# Fitting an antibody to the helical face of an ABM domain

This site asks a binder to solve two chemical problems at once: covering a shallow run of nonpolar side chains, and finding partners for the glutamates and arginines around them. The surface is mostly helical and belongs to a bacterial ABM domain-containing protein. The binder is an antibody Fv.

Target sequence: MECFIFARFHARRGNESAVARALLEVVAPSREEPGCLSIHAFRSTRDPQLFYIHSRWKDEAAFENHAGLPHTVRFVGRVETLIDHPLEVTRAERIG

Starting heavy and light chains: VH: EVQLVESGGGLVQPGGSLRLSCAASGFTLSKYRMSWVRQAPGKGLEWVASIKGSVGSTDYADSVKGRFTISADTSKNTAYLQMNSLRAEDTAVYYCARPAELSYYFELWGQGTLVTVSS VL: DIQMTQSPSSLSASVGDRVTITCRASQDTEMFVAWYQQKPGKAPKLLIYSTSRLQSGVPSRFSGSGSGTDFTLTISSLQPEDFATYYCQQFYNRKFTFGQGTKVEIK

Nothing here has been made or assayed; structures and binding effects are all predictions. Numbering runs sequentially along each chain, without an antibody scheme, and residues labelled heavy or light belong to the binder. Each mutant is built on and compared with the working design, the best so far.

## The light-chain loops and neighbouring CDR-H3

The first swap examined is light p.Tyr92Met, in CDR-L3, where the tyrosine rests against target Pro70. Predicted binding is enhanced, and the swap enters the working design. Methionine covers the same proline, so the contacts do not explain the gain, though a flexible nonpolar chain may fit the ring more easily.

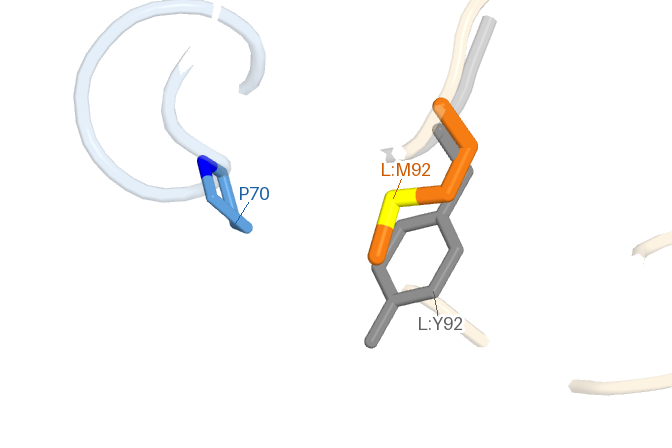
Light p.Tyr92Met beside target Pro70, with the old side chain gray, the new one orange and target residues blue. In every panel, a dashed line is a polar contact in that particular model; the text goes by what most predictions agree on, which may be fewer bonds.

Light p.Glu30Gly removes a CDR-L1 side chain that lies along target Arg74. Logged against the working design, the mutant is predicted to be far worse and is dropped. The antibody adopts a different pose, with the glycine just grazing target Arg12 and Asp84. Losing an acidic partner for the arginine, or loosening the loop, could account for this.

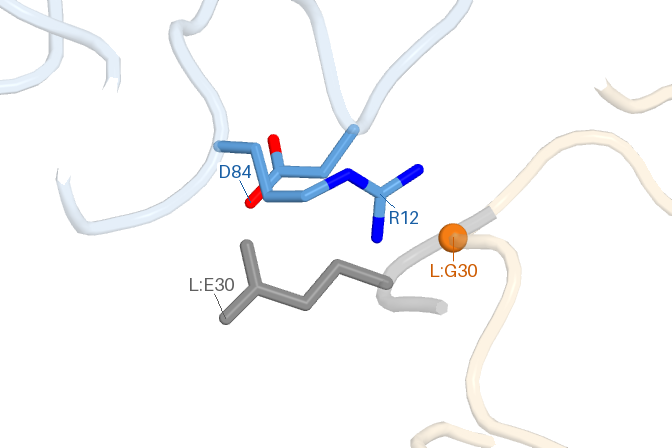
Light p.Glu30Gly with target Arg12 and Asp84, the old binder laid onto the new pose.

The next mutant combines heavy p.Tyr105Trp in CDR-H3 with light p.Phe32Tyr in CDR-L1. Heavy Tyr105 brushes target Glu80, while light Phe32 covers target Gly77 and Arg78. The predicted effect is much weaker binding, and neither swap is kept. No reliable pose emerges. Both swaps enlarge an aromatic side chain, so crowding is plausible at either position.

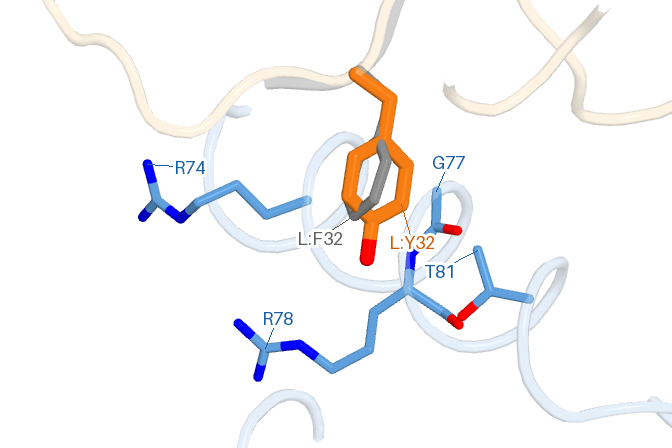
Light p.Phe32Tyr overlaid on the earlier pose, with target Arg74, Gly77, Arg78 and Thr81.

Heavy p.Leu102Glu and light p.Met31Arg come together. The CDR-H3 leucine touches target Phe63 and Val89, and the CDR-L1 methionine touches target Val73 and Arg74. The pair severely compromises computed affinity and is discarded. The complex cannot be placed with confidence. A carboxylate may be costly to bury on a nonpolar patch, and the new arginine may repel target Arg74, but the two effects are not separated.

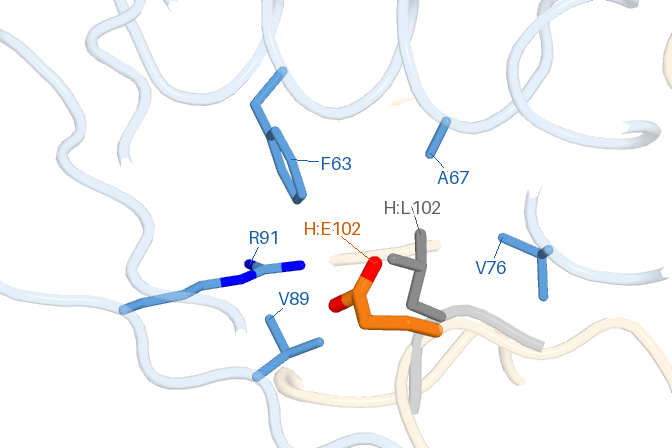
Heavy p.Leu102Glu overlaid on the earlier pose, with target Phe63, Ala67, Val76, Val89 and Arg91.

Light p.Glu30Ala is paired with light p.Asn93Pro. The glutamate leans on target Arg74, and the CDR-L3 asparagine skims target Pro70. Placed in the working design, these swaps shift modelled binding very unfavorably and are left out. The pose is unresolved. Proline could distort its loop, although both mutants lacking light Glu30 fare badly, which suggests that the acid matters.

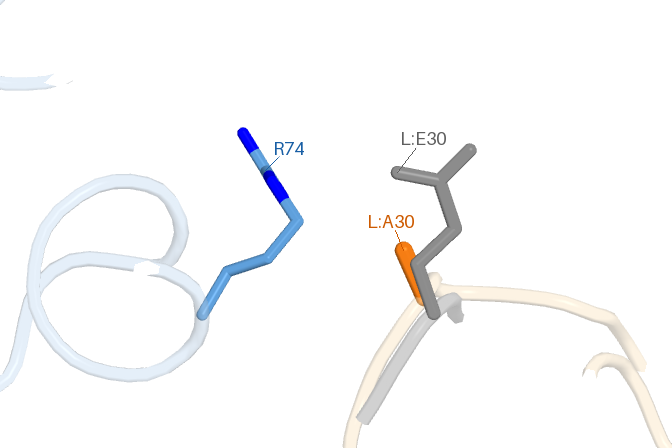
Light p.Glu30Ala beside target Arg74.

## Around target Val73 and out to target Glu60

Heavy p.Ser30Thr accompanies heavy p.Tyr104His. The CDR-H1 serine has no persistent target contact, whereas the CDR-H3 tyrosine hydrogen-bonds to the backbone of target Ala67 and covers target Val73 and Val76. Once both swaps are made, the binder is expected to grip about as tightly as the working design, which stays unchanged. The threonine also finds no lasting partner, histidine retains only the contact with target Val73, and light Arg94 leaves target Gly68. The tyrosine's hydrogen bond appears dispensable in this pairing.

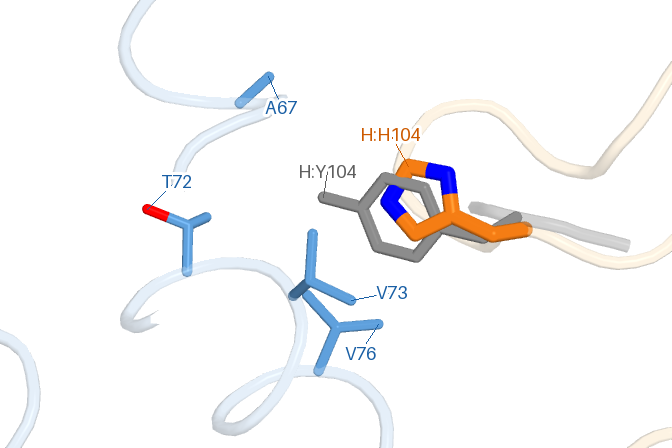
Heavy p.Tyr104His with target Ala67, Thr72, Val73 and Val76.

Here light p.Phe91Tyr is examined, adding a hydroxyl to a CDR-L3 ring that sits on target Val73. Predicted binding is greatly diminished, so phenylalanine stays. There is no dependable pose to inspect, but the hydroxyl may lack either room or a hydrogen-bond partner.

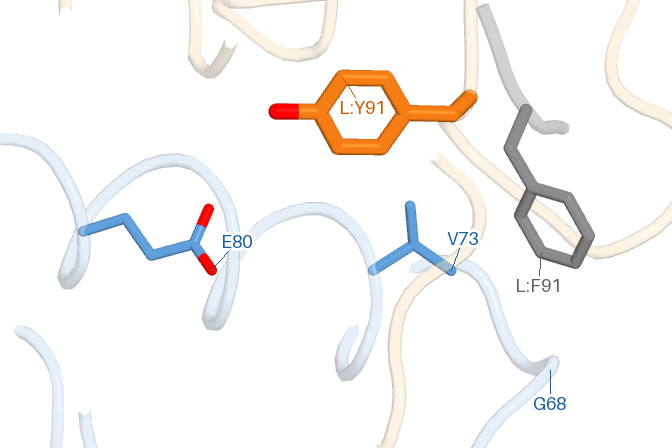
Light p.Phe91Tyr overlaid on the earlier pose, with target Gly68, Val73 and Glu80.

Heavy p.Tyr104Thr puts a short, branched side chain in place of the ring that reaches target Ala67, Val73 and Val76. Against the working design, the prediction comes back worse, and tyrosine is retained. Threonine touches only target Val73. Heavy Glu101 gains contact with target Val89 and heavy Tyr105 with target Glu80, but heavy Ser54 and Val55 lose their backbone hydrogen bonds to target Glu60. Since histidine is tolerated with the same reduced local contacts, a ring here may help seat the wider interface.

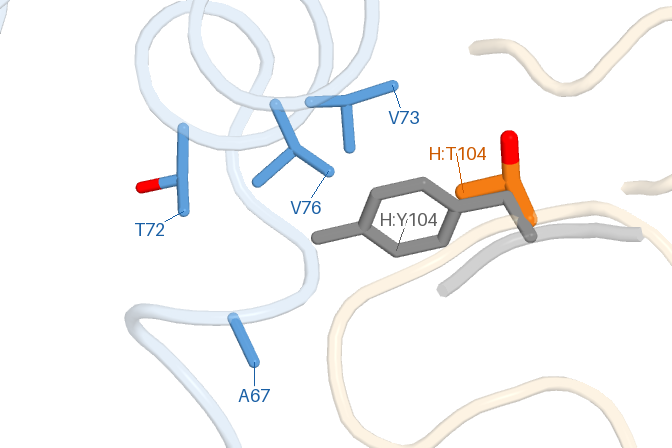
Heavy p.Tyr104Thr with target Ala67, Thr72, Val73 and Val76.

Heavy p.Ser54Val changes a CDR-H2 residue whose backbone hydrogen-bonds to target Glu60. The expected effect is neither stronger nor weaker binding, and the serine stays. Valine makes the same bond, presumably because a main-chain interaction asks little of the side chain.

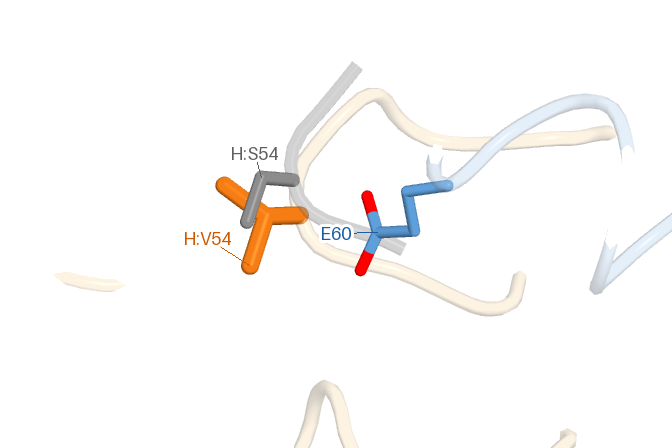
Heavy p.Ser54Val beside target Glu60.

Light p.Phe91Trp replaces the phenyl ring on target Val73 with an indole. The swap sharply compromises predicted affinity and is rejected. No trustworthy arrangement of the complex results. Taken with the tyrosine mutant, this suggests a snug space with little allowance for added bulk or polarity.

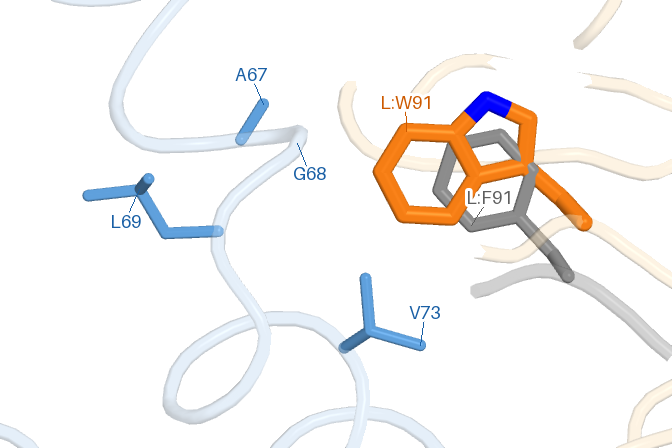
Light p.Phe91Trp with target Ala67, Gly68, Leu69 and Val73.

## Around target Glu80 and Glu64

Light p.Ser50Ile alters a CDR-L2 serine that hydrogen-bonds to target Glu80. In the working design, it shifts computed binding strongly for the worse and is not adopted. The binding geometry is uncertain. Isoleucine has no hydroxyl to offer, and probably pushes nonpolar bulk against the carboxylate.

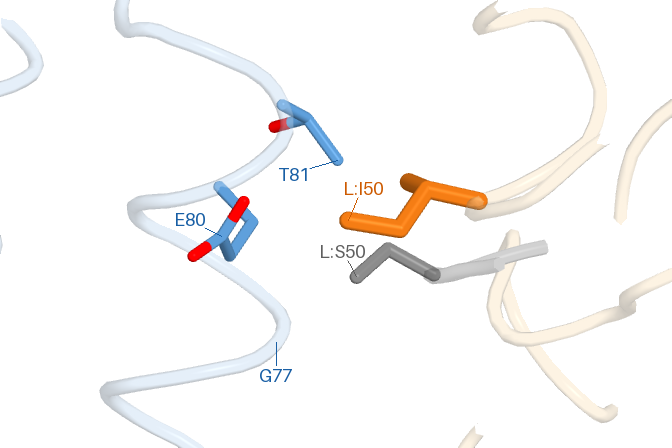
Light p.Ser50Ile with target Gly77, Glu80 and Thr81.

Light p.Tyr49Trp is combined with light p.Phe91Tyr. The framework tyrosine lies against target Glu80, and the phenylalanine against target Val73. With both made, the binder is predicted to grip far more loosely, and the working design stands. No convincing pose is found. Light p.Phe91Tyr is very damaging alone, so this mutant says little about the tryptophan.

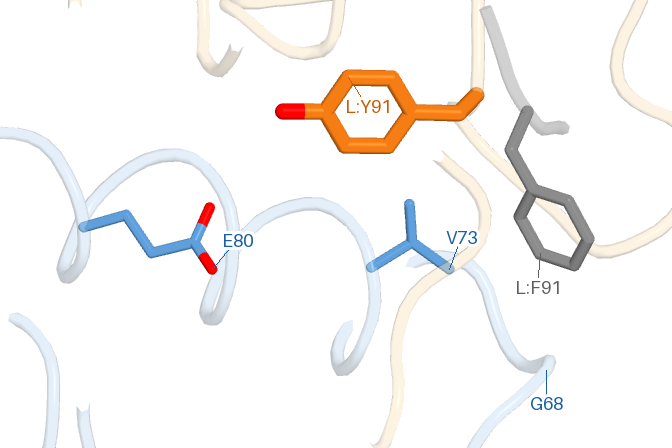
Light p.Phe91Tyr laid onto the earlier pose, near target Gly68, Val73 and Glu80.

Here heavy p.Ser103Arg and light p.Thr29Asn are examined together. In the working design, the CDR-H3 serine only grazes target Glu80, as the CDR-L1 threonine does target Arg74. Modelled binding is enhanced, and both swaps are carried forward.

The arginine forms a salt bridge with target Glu80, lies against target Leu87 and hydrogen-bonds to that leucine's backbone. The asparagine makes a backbone hydrogen bond to target Arg74. Elsewhere, heavy Arg33 gains a salt bridge with target Glu64, and heavy Val55 settles on target Glu60 and Ala61. The backbone bonds from heavy Ser54 and Val55 to target Glu60 disappear, as does the contact of light Arg94 with target Gly68. Arginine's reach and charge offer a plausible explanation, but neither swap is tested alone.

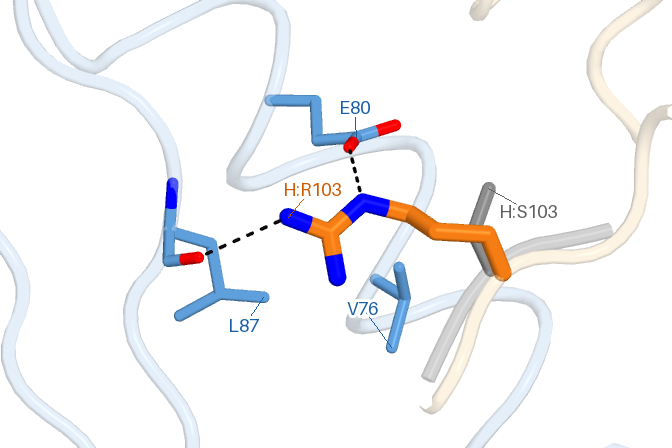
Heavy p.Ser103Arg with target Val76, Glu80 and Leu87.

Light p.Tyr49Trp now appears by itself, changing the framework ring beside target Glu80. Logged against the updated working design, it is predicted to be far worse and is set aside. Tryptophan still touches the glutamate, but heavy Leu102 and Tyr104 come off target Val76, and heavy Arg103 no longer rests on target Leu87. The larger ring seems to displace CDR-H3, showing how a swap can preserve its own contact while disturbing others.

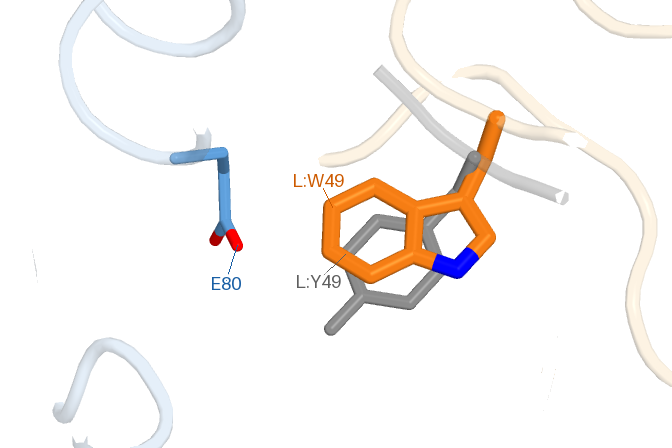
Light p.Tyr49Trp beside target Glu80.

Light p.Arg94Ser shortens a CDR-L3 residue in glancing contact with target Glu64, Asn65 and Gly68. The predicted effect is much weaker binding, so arginine remains. Serine makes no consistent contact. Heavy Arg33 and Lys52 both lose their salt bridges to target Glu64, although the lysine also escapes the like charge of target Arg91. Light Arg94 may organize this charged cluster more than its faint contacts suggest.

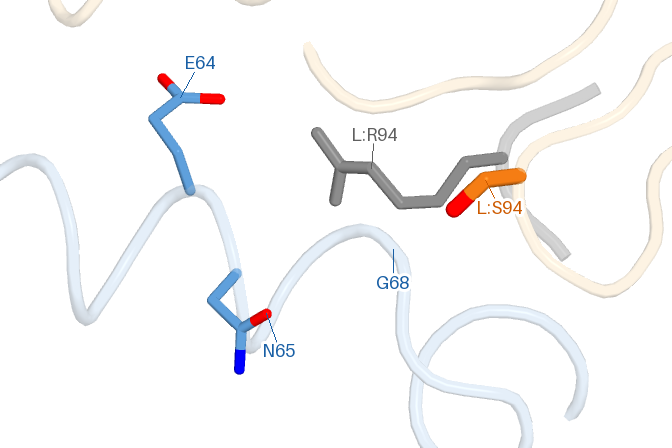
Light p.Arg94Ser with target Glu64, Asn65 and Gly68.

Heavy p.Tyr105Arg replaces a CDR-H3 tyrosine that now hydrogen-bonds to target Glu80. The swap boosts predicted affinity and joins the working design. The hydrogen bond becomes a salt bridge, alongside the one from heavy Arg103, and light Met92 gains contact with target Val73. A cation probably compensates this closely surrounded carboxylate better than a neutral hydroxyl does.

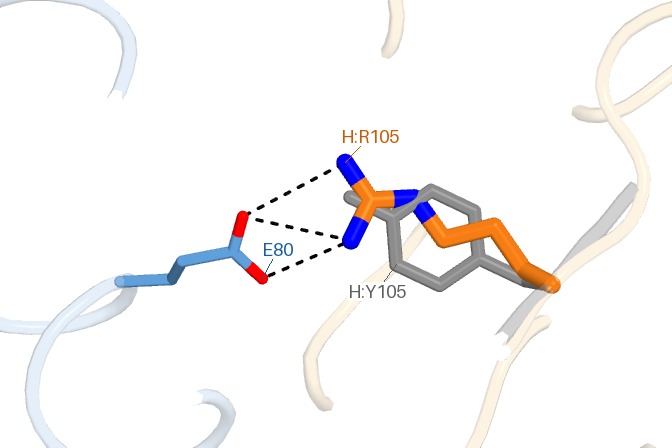
Heavy p.Tyr105Arg beside target Glu80.

## The interface as a whole

The best design carries light p.Thr29Asn and p.Tyr92Met with heavy p.Ser103Arg and p.Tyr105Arg. It is predicted to bind far better than the start, and its interface is modelled with confidence.

Final heavy and light chains: VH: EVQLVESGGGLVQPGGSLRLSCAASGFTLSKYRMSWVRQAPGKGLEWVASIKGSVGSTDYADSVKGRFTISADTSKNTAYLQMNSLRAEDTAVYYCARPAELRYRFELWGQGTLVTVSS VL: DIQMTQSPSSLSASVGDRVTITCRASQDNEMFVAWYQQKPGKAPKLLIYSTSRLQSGVPSRFSGSGSGTDFTLTISSLQPEDFATYYCQQFMNRKFTFGQGTKVEIK

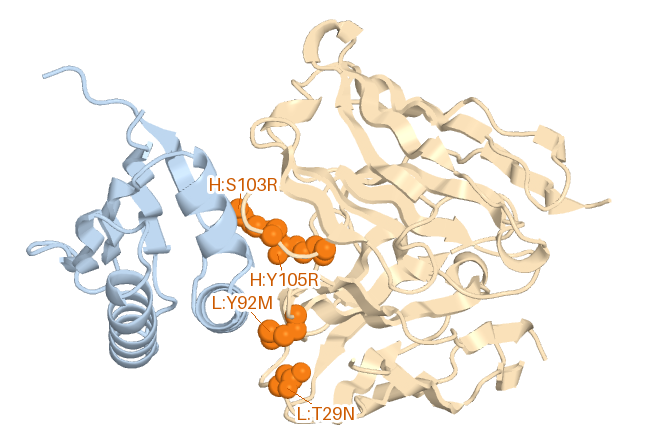
The whole final complex, with the target pale blue, the binder pale orange and side chains that differ from the start as orange spheres.

The predictions favor a nonpolar centre bordered by complementary charges. In the centre, they favor leucine at heavy 102 over target Phe63 and Val89, and a ring at heavy 104 on target Val73. Beside these, they prefer phenylalanine at light 91 and methionine at light 92, covering target Val73 and Pro70. Light Phe32 lies over target Gly77 and Arg78, though it and heavy Leu102 are changed only in paired swaps.

At the border, the models favor surrounding target Glu80 with arginines at heavy 103 and 105, a small hydroxyl at light 50 and tyrosine at light 49. The support for heavy Arg103 is shared with light Asn29, which joins the acidic light Glu30 at target Arg74. Target Glu64 is met by three cations: heavy Arg33, heavy Lys52 and light Arg94. Heavy 54 accepts serine or valine.

The predictions disfavor larger rings at light 49 and 91, nonpolar bulk at light 50, a short side chain at heavy 104, and stripping the charged side chain from light 30 or 94. More tentatively, they argue against putting new charges onto the nonpolar contacts.